A nanobody against the protein component of ribonuclease P

The target was the protein component of ribonuclease P from Bacillota, part of the enzyme that trims precursor transfer RNAs. The site combined a helix near its start, the face of a neighbouring sheet and a lysine-rich loop.

Target sequence: MKKIEIIKSSREYTEIINNSKSKKSKYFSIYYRKNNDSNRYGITVPKKTGTAVTRNKIKRRIKNIIDNNKKVVHNGYDYVIIIKKGILDLTYKEIENELLKLMSIGDKFETK

Starting nanobody: QVQLQESGGGLVQAGGSLRLSCAASGSISSIFSTGWYRQAPGKEREFVATITSGGTTKYADSVKGRFTISRDNAKNTVYLQMNSLKPEDTAVYYCAVVRFRGDGGDYLEEYWGQGTQVTVSS

The two are predicted to dock like this:
């Protein structure tokens, strides 16, 4: 994931949430906002999900899934991805499947 | 840090109404959501309602249609309007704020108020 693709400030996360639509599952809340440019990503793990080591591992897995699947992820959006505790019960492949159900082309985002 | 000031609790007759307030100050530019939770004697704390900074609301099934959460952005205050109160709504009500923290907002952190007592008499 390139530096330009990373949302860097907690204020910007909030700004995106304020102006976004969302899709939710048992494992994720994904907020998305049209930006008419290249995709940007913010990945947030609740502190109570686990240790910093565990949270950083989860973030690395999500980043890697996005990097490996850019062809099928909707373009032209800012994404804030909020991880839910249920993710601890999933393997890498299960996480990939669940994330792509919410982010892939062929599942339409709300436009209004 | 975030400081929370709760108010509006008290004693009310069944069928009555109360409005709880949660005023937030400090590091409030990175708030994700504010919510209300309650704990009755001898029970675990339970979710009541939440509102995101973008205005999306969620309610516990037990309070839907009776309680309304709202936000006044100018005052940095979240309200819980409680109507048609029942004795089973008797509890200590807690305000909680969740904000983005860390480098680039990489985790969420919770801040809790001290609680305010709501007592509904029959």
């Amino acid at each position: 994931m390139k530096k330009i693709e990373i949302i860097k400030s907690s204020r910007e996360y909030t700004e995106i949430i304020n102006n976004s639509k969302s899709k939710k599952s048992k494992y994720f809340s994904i907020y998305y906002r049209k930006n008419n440019d290249s995709n940007r990503y913010g990945i947030t793990v609740p502190k109570k999900t686990g240790t910093a080591v565990t949270r950083n591992k989860i973030k690395r897995r999500i980043k890697n899934i996005i990097d490996n699947n850019k062809k099928v992820v909707h373009n032209g959006y800012d994404y804030v991805i909020i991880i839910k505790k249920g993710i601890l019960d999933l393997t890498y492949k299960e996480i990939e499947n669940e994330l792509l159900k919410l982010m892939s082309i062929g599942d339409k985002f709300e436009t209004k | 840090q975030v400081q929370l000031q709760e108010s509006g609790g008290g004693l009310v007759q069944a069928g009555g109404s109360l409005r709880l307030s949660c005023a937030a100050s400090g590091s409030i530019s990175s708030i994700f959501s504010t919510g209300w939770y309650r704990q009755a004697p001898g029970k675990e704390r339970e979710f009541v309602a939440t509102i995101t900074s973008g205005g999306t609301t969620k309610y516990a099934d037990s309070v839907k249609g009776r309680f309304t959460i709202s936000r006044d952005n100018a005052k940095n205050t979240v309200y819980l309007q409680m109507n048609s109160l029942k004795p089973e709504d008797t509890a200590v009500y807690y305000c909680a704020v969740v904000r983005f923290r860390g480098d680039g907002g990489d985790y969420l952190e919770e801040y809790w108020g001290q609680g305010t007592q709501v007592t509904v008499s029959s």

Numbering ran sequentially along each chain, without an antibody scheme. All structures and outcomes were computed, by predicting each complex and assessing its interface, and none was measured. Every mutation was in the nanobody, and each variant was made from, and compared with, the running best.

The first variant changed glycine 54 to histidine in CDR2 and phenylalanine 100 to threonine in CDR3. The glycine's backbone had hydrogen-bonded to target Asn18, while the ring had lain against a largely hydrophobic patch including Tyr13, Ile17, Val80 and Ile82. By the model, this variant was less likely to bind. It had no reliable pose, though threonine plausibly left the patch underfilled.

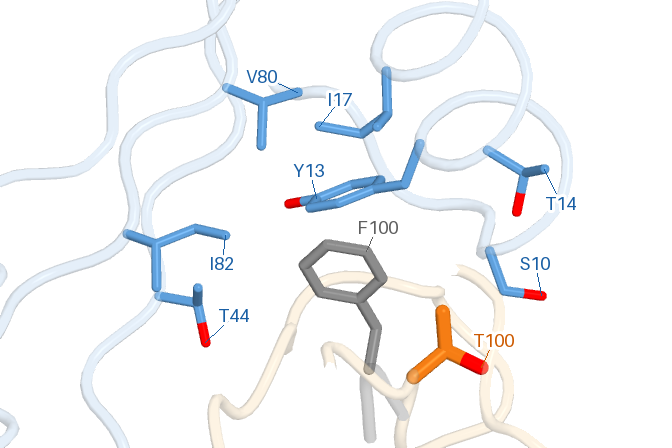
Phenylalanine 100 to threonine near target Tyr13, Ile17 and Ile82, with the old side chain gray, the new one orange and target residues blue. Dashes in these pictures mark polar contacts in a single prediction; the text counts only contacts that most of the models share.

Next came glycine 105 to leucine and tyrosine 107 to leucine, both in CDR3. The glycine had made a backbone hydrogen bond to target Thr44, and the tyrosine had rested against Lys47. The predicted likelihood of binding fell, and the nanobody could not be placed with confidence. Crowding at 105 or the missing ring at 107 could have been responsible.

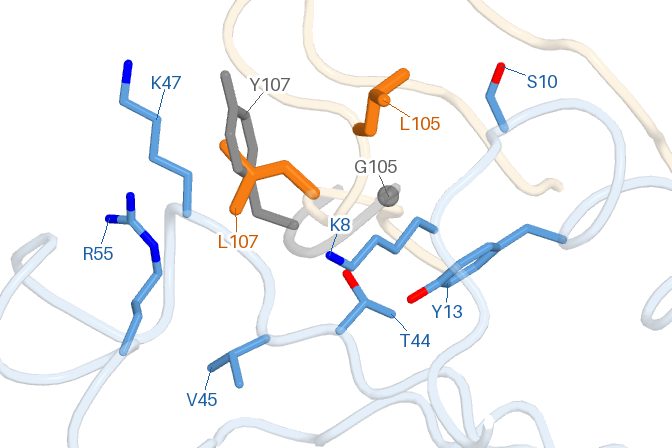
Glycine 105 to leucine and tyrosine 107 to leucine, with target Tyr13, Thr44 and Lys47.

Glycine 105 to tryptophan was then paired with aspartate 106 to isoleucine. Beside the glycine's bond to target Thr44, the aspartate had paired backbones with Val45 and formed a salt bridge with Lys59. The model judged this variant less likely to bind and gave it no dependable pose. Isoleucine could not have balanced the lysine's charge, and tryptophan may have needed too much room.

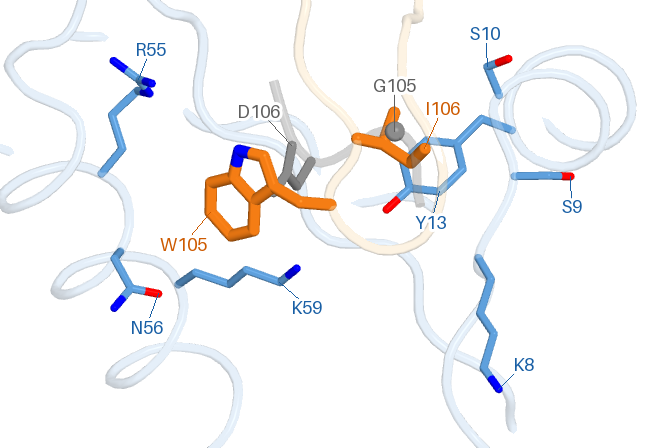
Glycine 105 to tryptophan and aspartate 106 to isoleucine, with target Ser10, Tyr13 and Lys59.

Another variant took serine 30 to threonine in CDR1 and aspartate 106 to phenylalanine. The serine had touched target Ser10 and bonded through its backbone to Thr14; the aspartate had been Lys59's partner. Binding became less likely in the prediction, with the pose uncertain. Exchanging a charge for a ring seemed the greater disturbance, but neither mutation was tested alone.

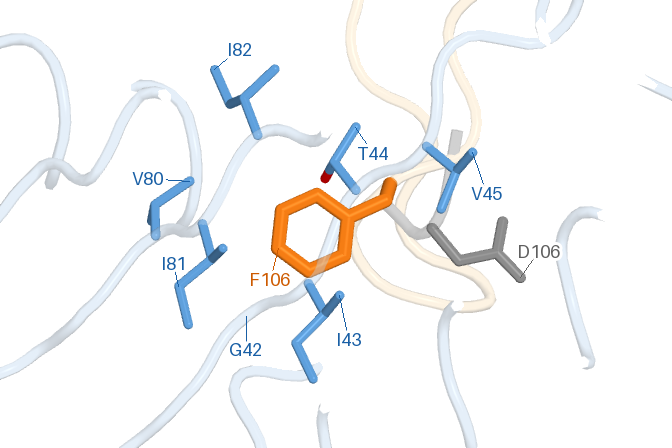
Aspartate 106 to phenylalanine, overlaid on the earlier pose near target Ile43, Thr44 and Val45.

Phenylalanine 32 to asparagine in CDR1 came with lysine 58 to tyrosine in CDR2. The phenylalanine had nestled against target Ile17, Tyr31 and Ile82, whereas the lysine had no consistent partner. This one was less likely to bind, by the model. No convincing complex emerged, perhaps because a small amide was a poor cover for that oily surface.

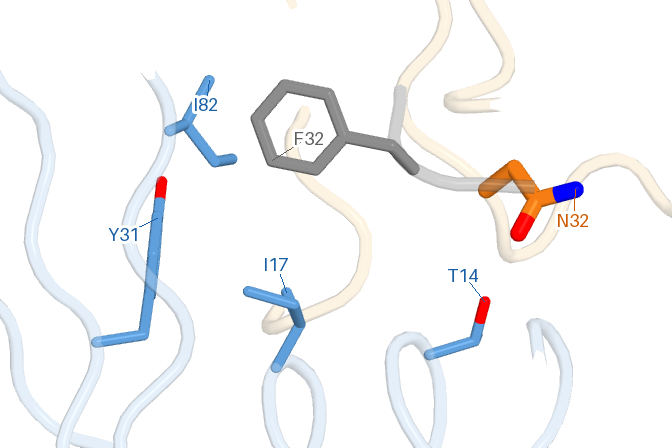
Phenylalanine 32 to asparagine, overlaid on the earlier pose beside target Ile17, Tyr31 and Ile82.

Glutamate 109 to aspartate and glutamate 110 to aspartate shortened neighbouring CDR3 acids. The former had grazed target Lys47, and the latter had formed a salt bridge with Lys48. The modelled chance of binding was about the same, so the starting design remained the running best. Asp109 still grazed Lys47, but Asp110 lost steady contact, suggesting that this bridge had contributed little.

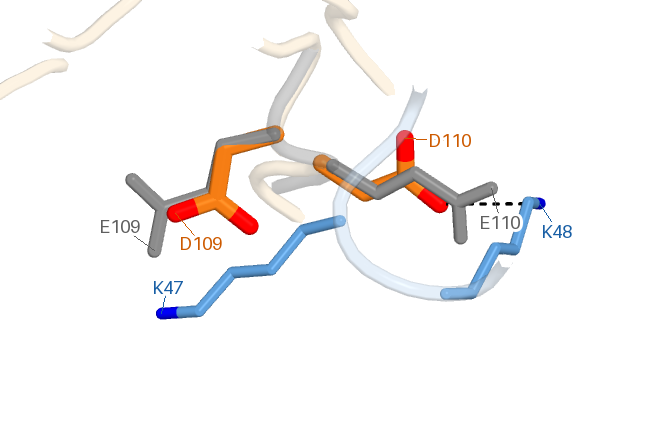
Glutamates 109 and 110 to aspartate, with target Lys47 and Lys48.

Also in CDR3, arginine 99 to glutamine was combined with glycine 104 to serine. The arginine had no regular contact, while the glycine's backbone had bonded to target Lys8 and Tyr13. The model found this variant more likely to bind, and it became the running best. Ser104 kept the Tyr13 bond and leaned on Lys8 in place of the backbone pairing, and the nanobody's Glu109 settled against Lys47. Gln99 had no steady partner, but shedding a positive charge may have suited so basic a target.

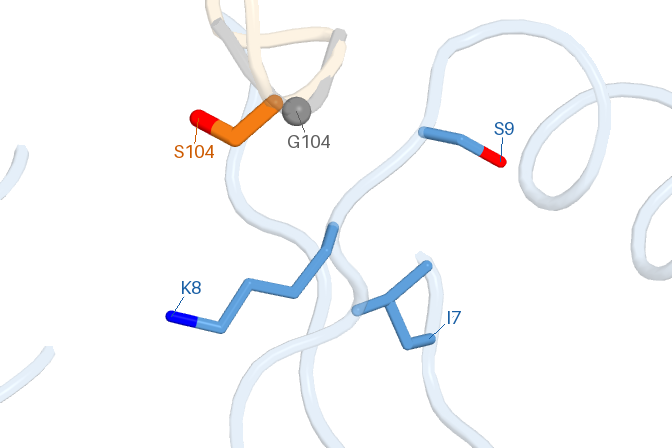
Glycine 104 to serine, with target Ile7, Lys8 and Ser9.

On that background came serine 53 to proline in CDR2 and phenylalanine 100 to tyrosine. The serine had hydrogen-bonded to target Asn18, and the phenylalanine had filled the patch between helix and sheet. The result was far less likely to bind, by the model, and lacked a trustworthy pose. Proline removed a bonding hydroxyl, while tyrosine may have pushed one into hydrophobic surroundings.

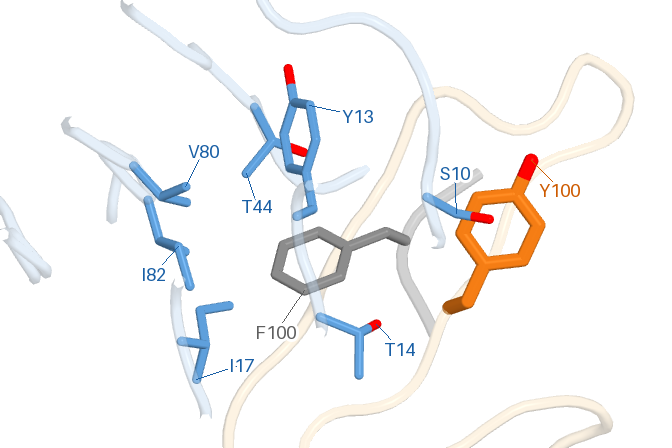
Phenylalanine 100 to tyrosine, with target Tyr13, Ile17, Val80 and Ile82.

The next variant changed lysine 58 to serine and, in CDR3, leucine 108 to histidine. The lysine had lacked a stable partner; the leucine had lain against target Thr44 and Pro46, pairing backbones with Val45 and Lys47. Predicted binding became far more likely, and both mutations entered the running best. His108 kept those contacts and added hydrogen bonds to Thr44 and the backbone of Ile83, so a ring able to both pack and bond seemed to suit this spot. Ser58 only brushed Ser22 and Lys24, though removing a charge near that lysine may also have helped. Elsewhere, the nanobody's Phe47 met Lys24 and its Thr52 met Ile17 and Asn18, while its Ser30 and Ile31 let go of the helix.

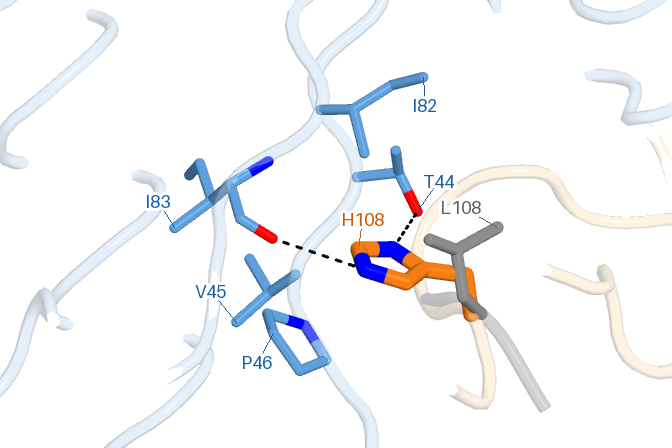
Leucine 108 to histidine, with target Thr44, Val45, Pro46 and Ile83.

Glycine 54 to valine and glycine 105 to proline followed. Their backbones had bonded to the target, at Asn18 for the former and at Lys8 and Thr44 for the latter. The model rated the pair far less likely to bind. Val54 merely rested on Asn18, and Pro105 pressed against Lys8, Ser9, Ser10 and Tyr13, keeping the Thr44 bond but losing the Lys8 pairing. The added packing apparently did not replace glycine's backbone bonds or flexibility.

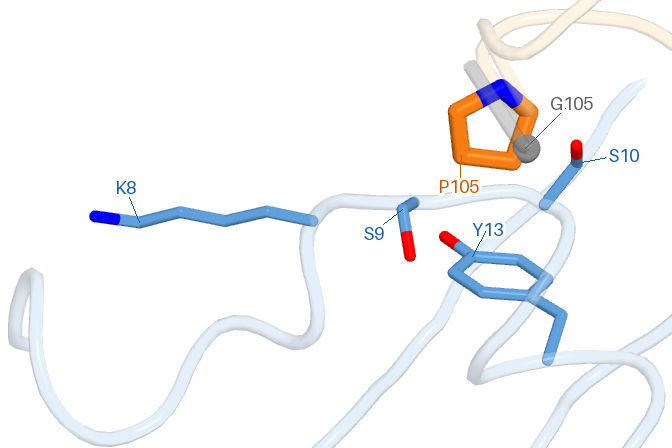
Glycine 105 to proline, with target Lys8, Ser9, Ser10 and Tyr13.

Serine 53 to leucine was tried with histidine 108 to tyrosine. The serine had bonded to target Asn18, and the histidine to Thr44 and Ile83. Binding was far less likely, by the model. Tyr108 still packed and reached the Ile83 backbone but lost the Thr44 bonds. Leu53 scarcely met Asn18, and the nanobody's Thr52 and Thr56 lost their bonds to it too. Either set of polar losses could have explained the drop.

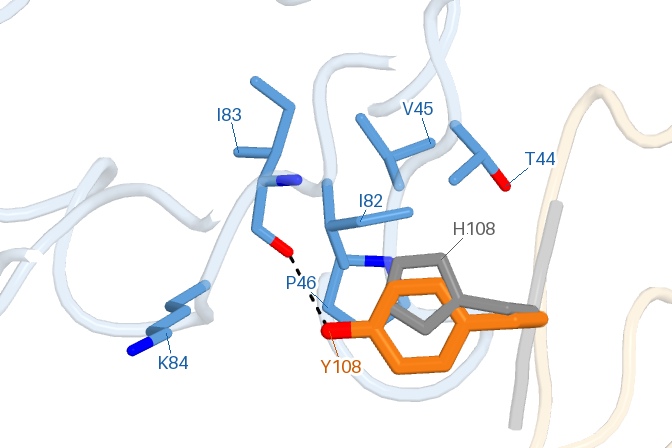
Histidine 108 to tyrosine, with target Thr44, Pro46, Ile82 and Ile83.

Then came threonine 52 to valine in CDR2 and histidine 108 to phenylalanine. The threonine had touched target Ile17 and Tyr31 and bonded to Asn18; the histidine had linked Thr44 and Ile83. This variant came out far less likely to bind, with no credible pose predicted. Both replacements roughly preserved shape while removing polar atoms, which suggested that shape alone was insufficient at one or both positions.

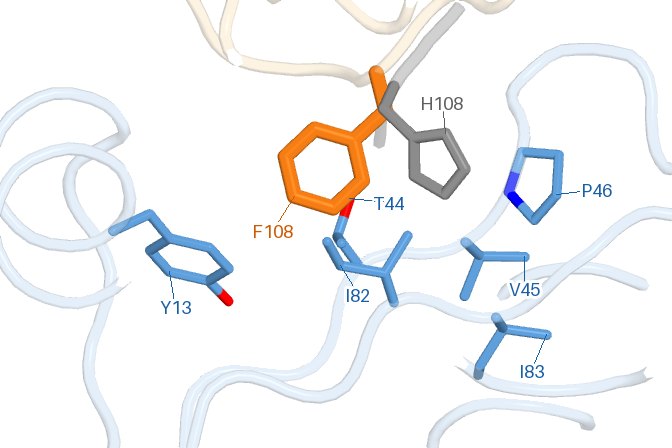
Histidine 108 to phenylalanine, overlaid on the earlier pose near target Thr44, Pro46 and Ile83.

Serine 104 to glycine, a reversion, accompanied glutamate 110 to aspartate. By now the serine only skimmed target Lys8 and Ser10, and the glutamate lightly touched Pro46, Lys48, Ile83 and Lys84. The modelled likelihood of binding dropped sharply. Gly104 paired backbones with Ser10, but the nanobody's Gly102 and Asp103 lost their bonds to that residue, and Asp110 had no lasting contact. Serine may have been shaping the loop, although the earlier tolerance of Asp110, on another background, did not clear it here.

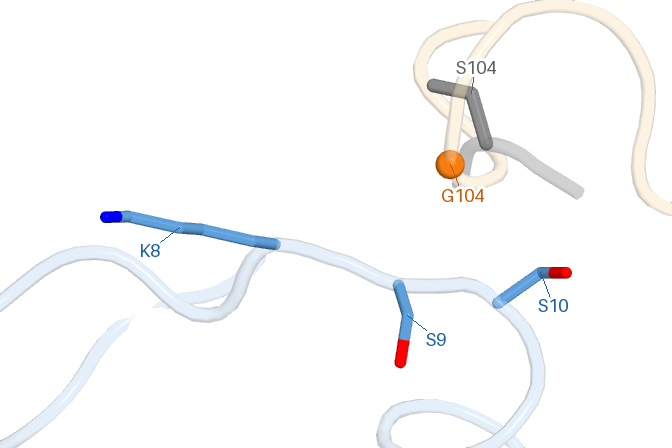
Serine 104 to glycine, with target Lys8, Ser9 and Ser10.

Another pairing was glycine 105 to phenylalanine with aspartate 106 to asparagine. The glycine had bonded to target Lys8 and Thr44, and the aspartate had held Val45 and Lys59. By the model, these left the nanobody far less likely to bind. Phe105 lay against Ser10 and Tyr13, but its Lys8 pairing disappeared, as did the bonds from the nanobody's Asp103 to Ser10. Asn106 offered Lys59 only a neutral hydrogen bond. A displaced loop and a lost charge pair were both plausible costs.

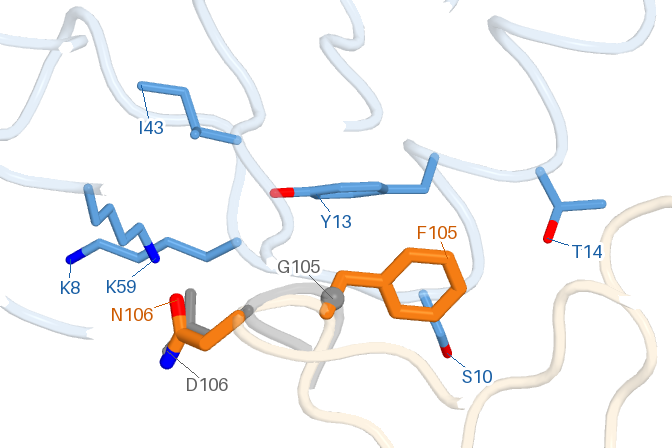
Glycine 105 to phenylalanine and aspartate 106 to asparagine, with target Ser10, Tyr13 and Lys59.

Aspartate 106 to serine was next combined with histidine 108 to glutamine. The old side chains had engaged target Lys59 and the Thr44 and Ile83 pair, respectively. The prediction made this variant far less likely to bind. Both positions kept their backbone pairings, but the salt bridge and the histidine's bonds to Thr44 and Ile83 vanished. Simply being polar did not appear to be enough; charge or geometry probably mattered.

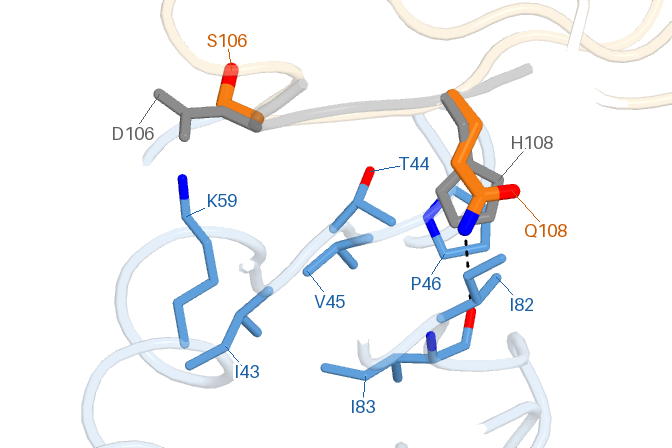
Aspartate 106 to serine and histidine 108 to glutamine, with target Thr44, Lys59 and Ile83.

Threonine 50 to glutamate in CDR2 came with arginine 101 to valine in CDR3. The threonine had rested against target Lys24, and the arginine had sat near the like charge of Lys47. This variant was more likely to bind, by the model, and took over as the running best. Glu50 formed a salt bridge with Lys24 and a hydrogen bond with Tyr31, while Val101 just grazed Lys47. Gaining an attraction and relieving a repulsion could each have helped.

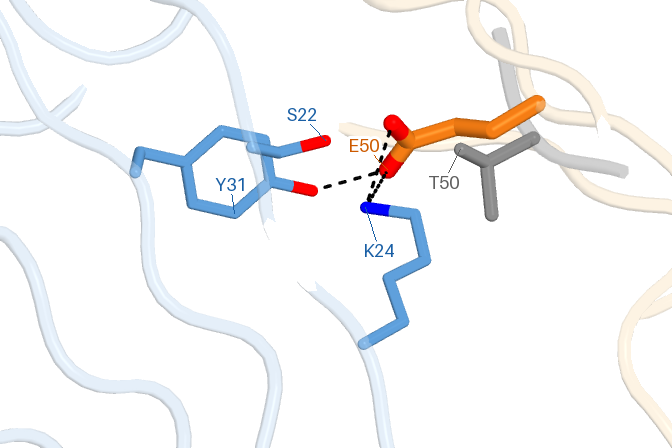
Threonine 50 to glutamate, with target Ser22, Lys24 and Tyr31.

Phenylalanine 100 to valine was joined by glycine 105 to threonine. The ring had covered target Ser10, Tyr13, Ile17 and Thr44, and the glycine had bonded to Thr44. The model considered binding less likely. Val100 retained only a faint touch on Ser10. Thr105 gave up Thr44 to bond with Lys8 and press against the helix, and the nanobody's Asp103 lost its Ser10 bonds. An emptied patch and a crowded turn were both reasonable explanations.

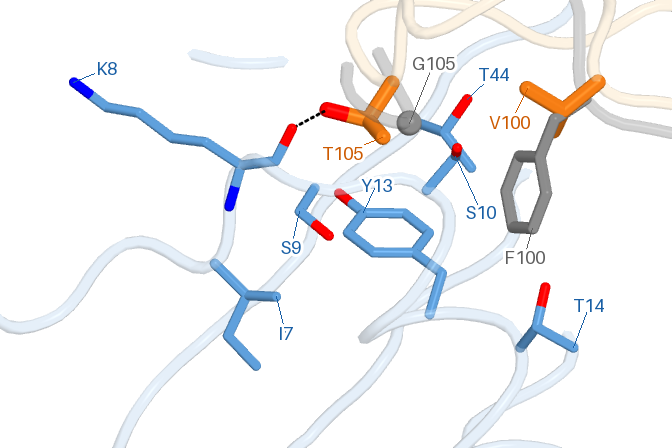
Phenylalanine 100 to valine and glycine 105 to threonine, with target Lys8, Ser10, Tyr13 and Thr44.

The overall best was therefore the design carrying Glu50, Ser58, Gln99, Val101, Ser104 and His108. By the model, it was far more likely to bind than the start, and its interface was confidently predicted.

Final nanobody: QVQLQESGGGLVQAGGSLRLSCAASGSISSIFSTGWYRQAPGKEREFVAEITSGGTTSYADSVKGRFTISRDNAKNTVYLQMNSLKPEDTAVYYCAVVQFVGDSGDYHEEYWGQGTQVTVSS

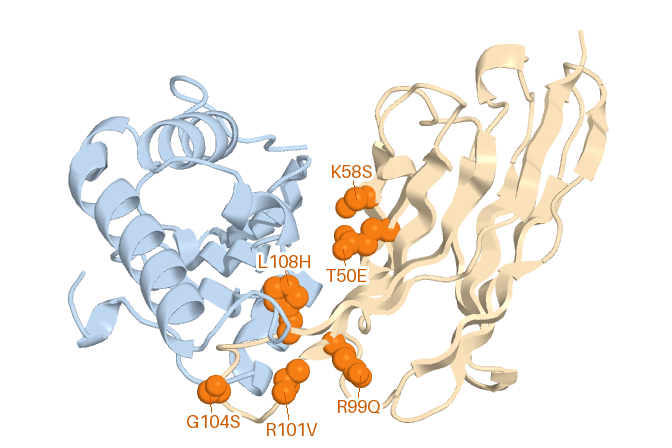
The whole final complex, with the target pale blue, the nanobody pale orange and side chains differing from the start as orange spheres.

Because mutations came in pairs, the preferences of single positions remained inferences. The predictions favored a CDR3 whose backbone paired with target Val45 and Lys47, with histidine at 108 bonding to Thr44 and Ile83 and aspartate at 106 facing Lys59. They favored phenylalanines at 32 and 100 over the hydrophobic patch around target Ile17, and small residues, Thr52, Ser53 and Gly54, hydrogen-bonding to target Asn18. Serine at 104 and glycine at 105 suited the turn beside the helix.

Around this core, the predictions favored glutamate at 50 opposite target Lys24, and neutral residues in place of the positive ones at 58, 99 and 101. What they disfavored was any side chain tried at 105, loss of the charge at 106, replacement of either phenylalanine, and trading well-placed hydrogen bonds for hydrophobic bulk.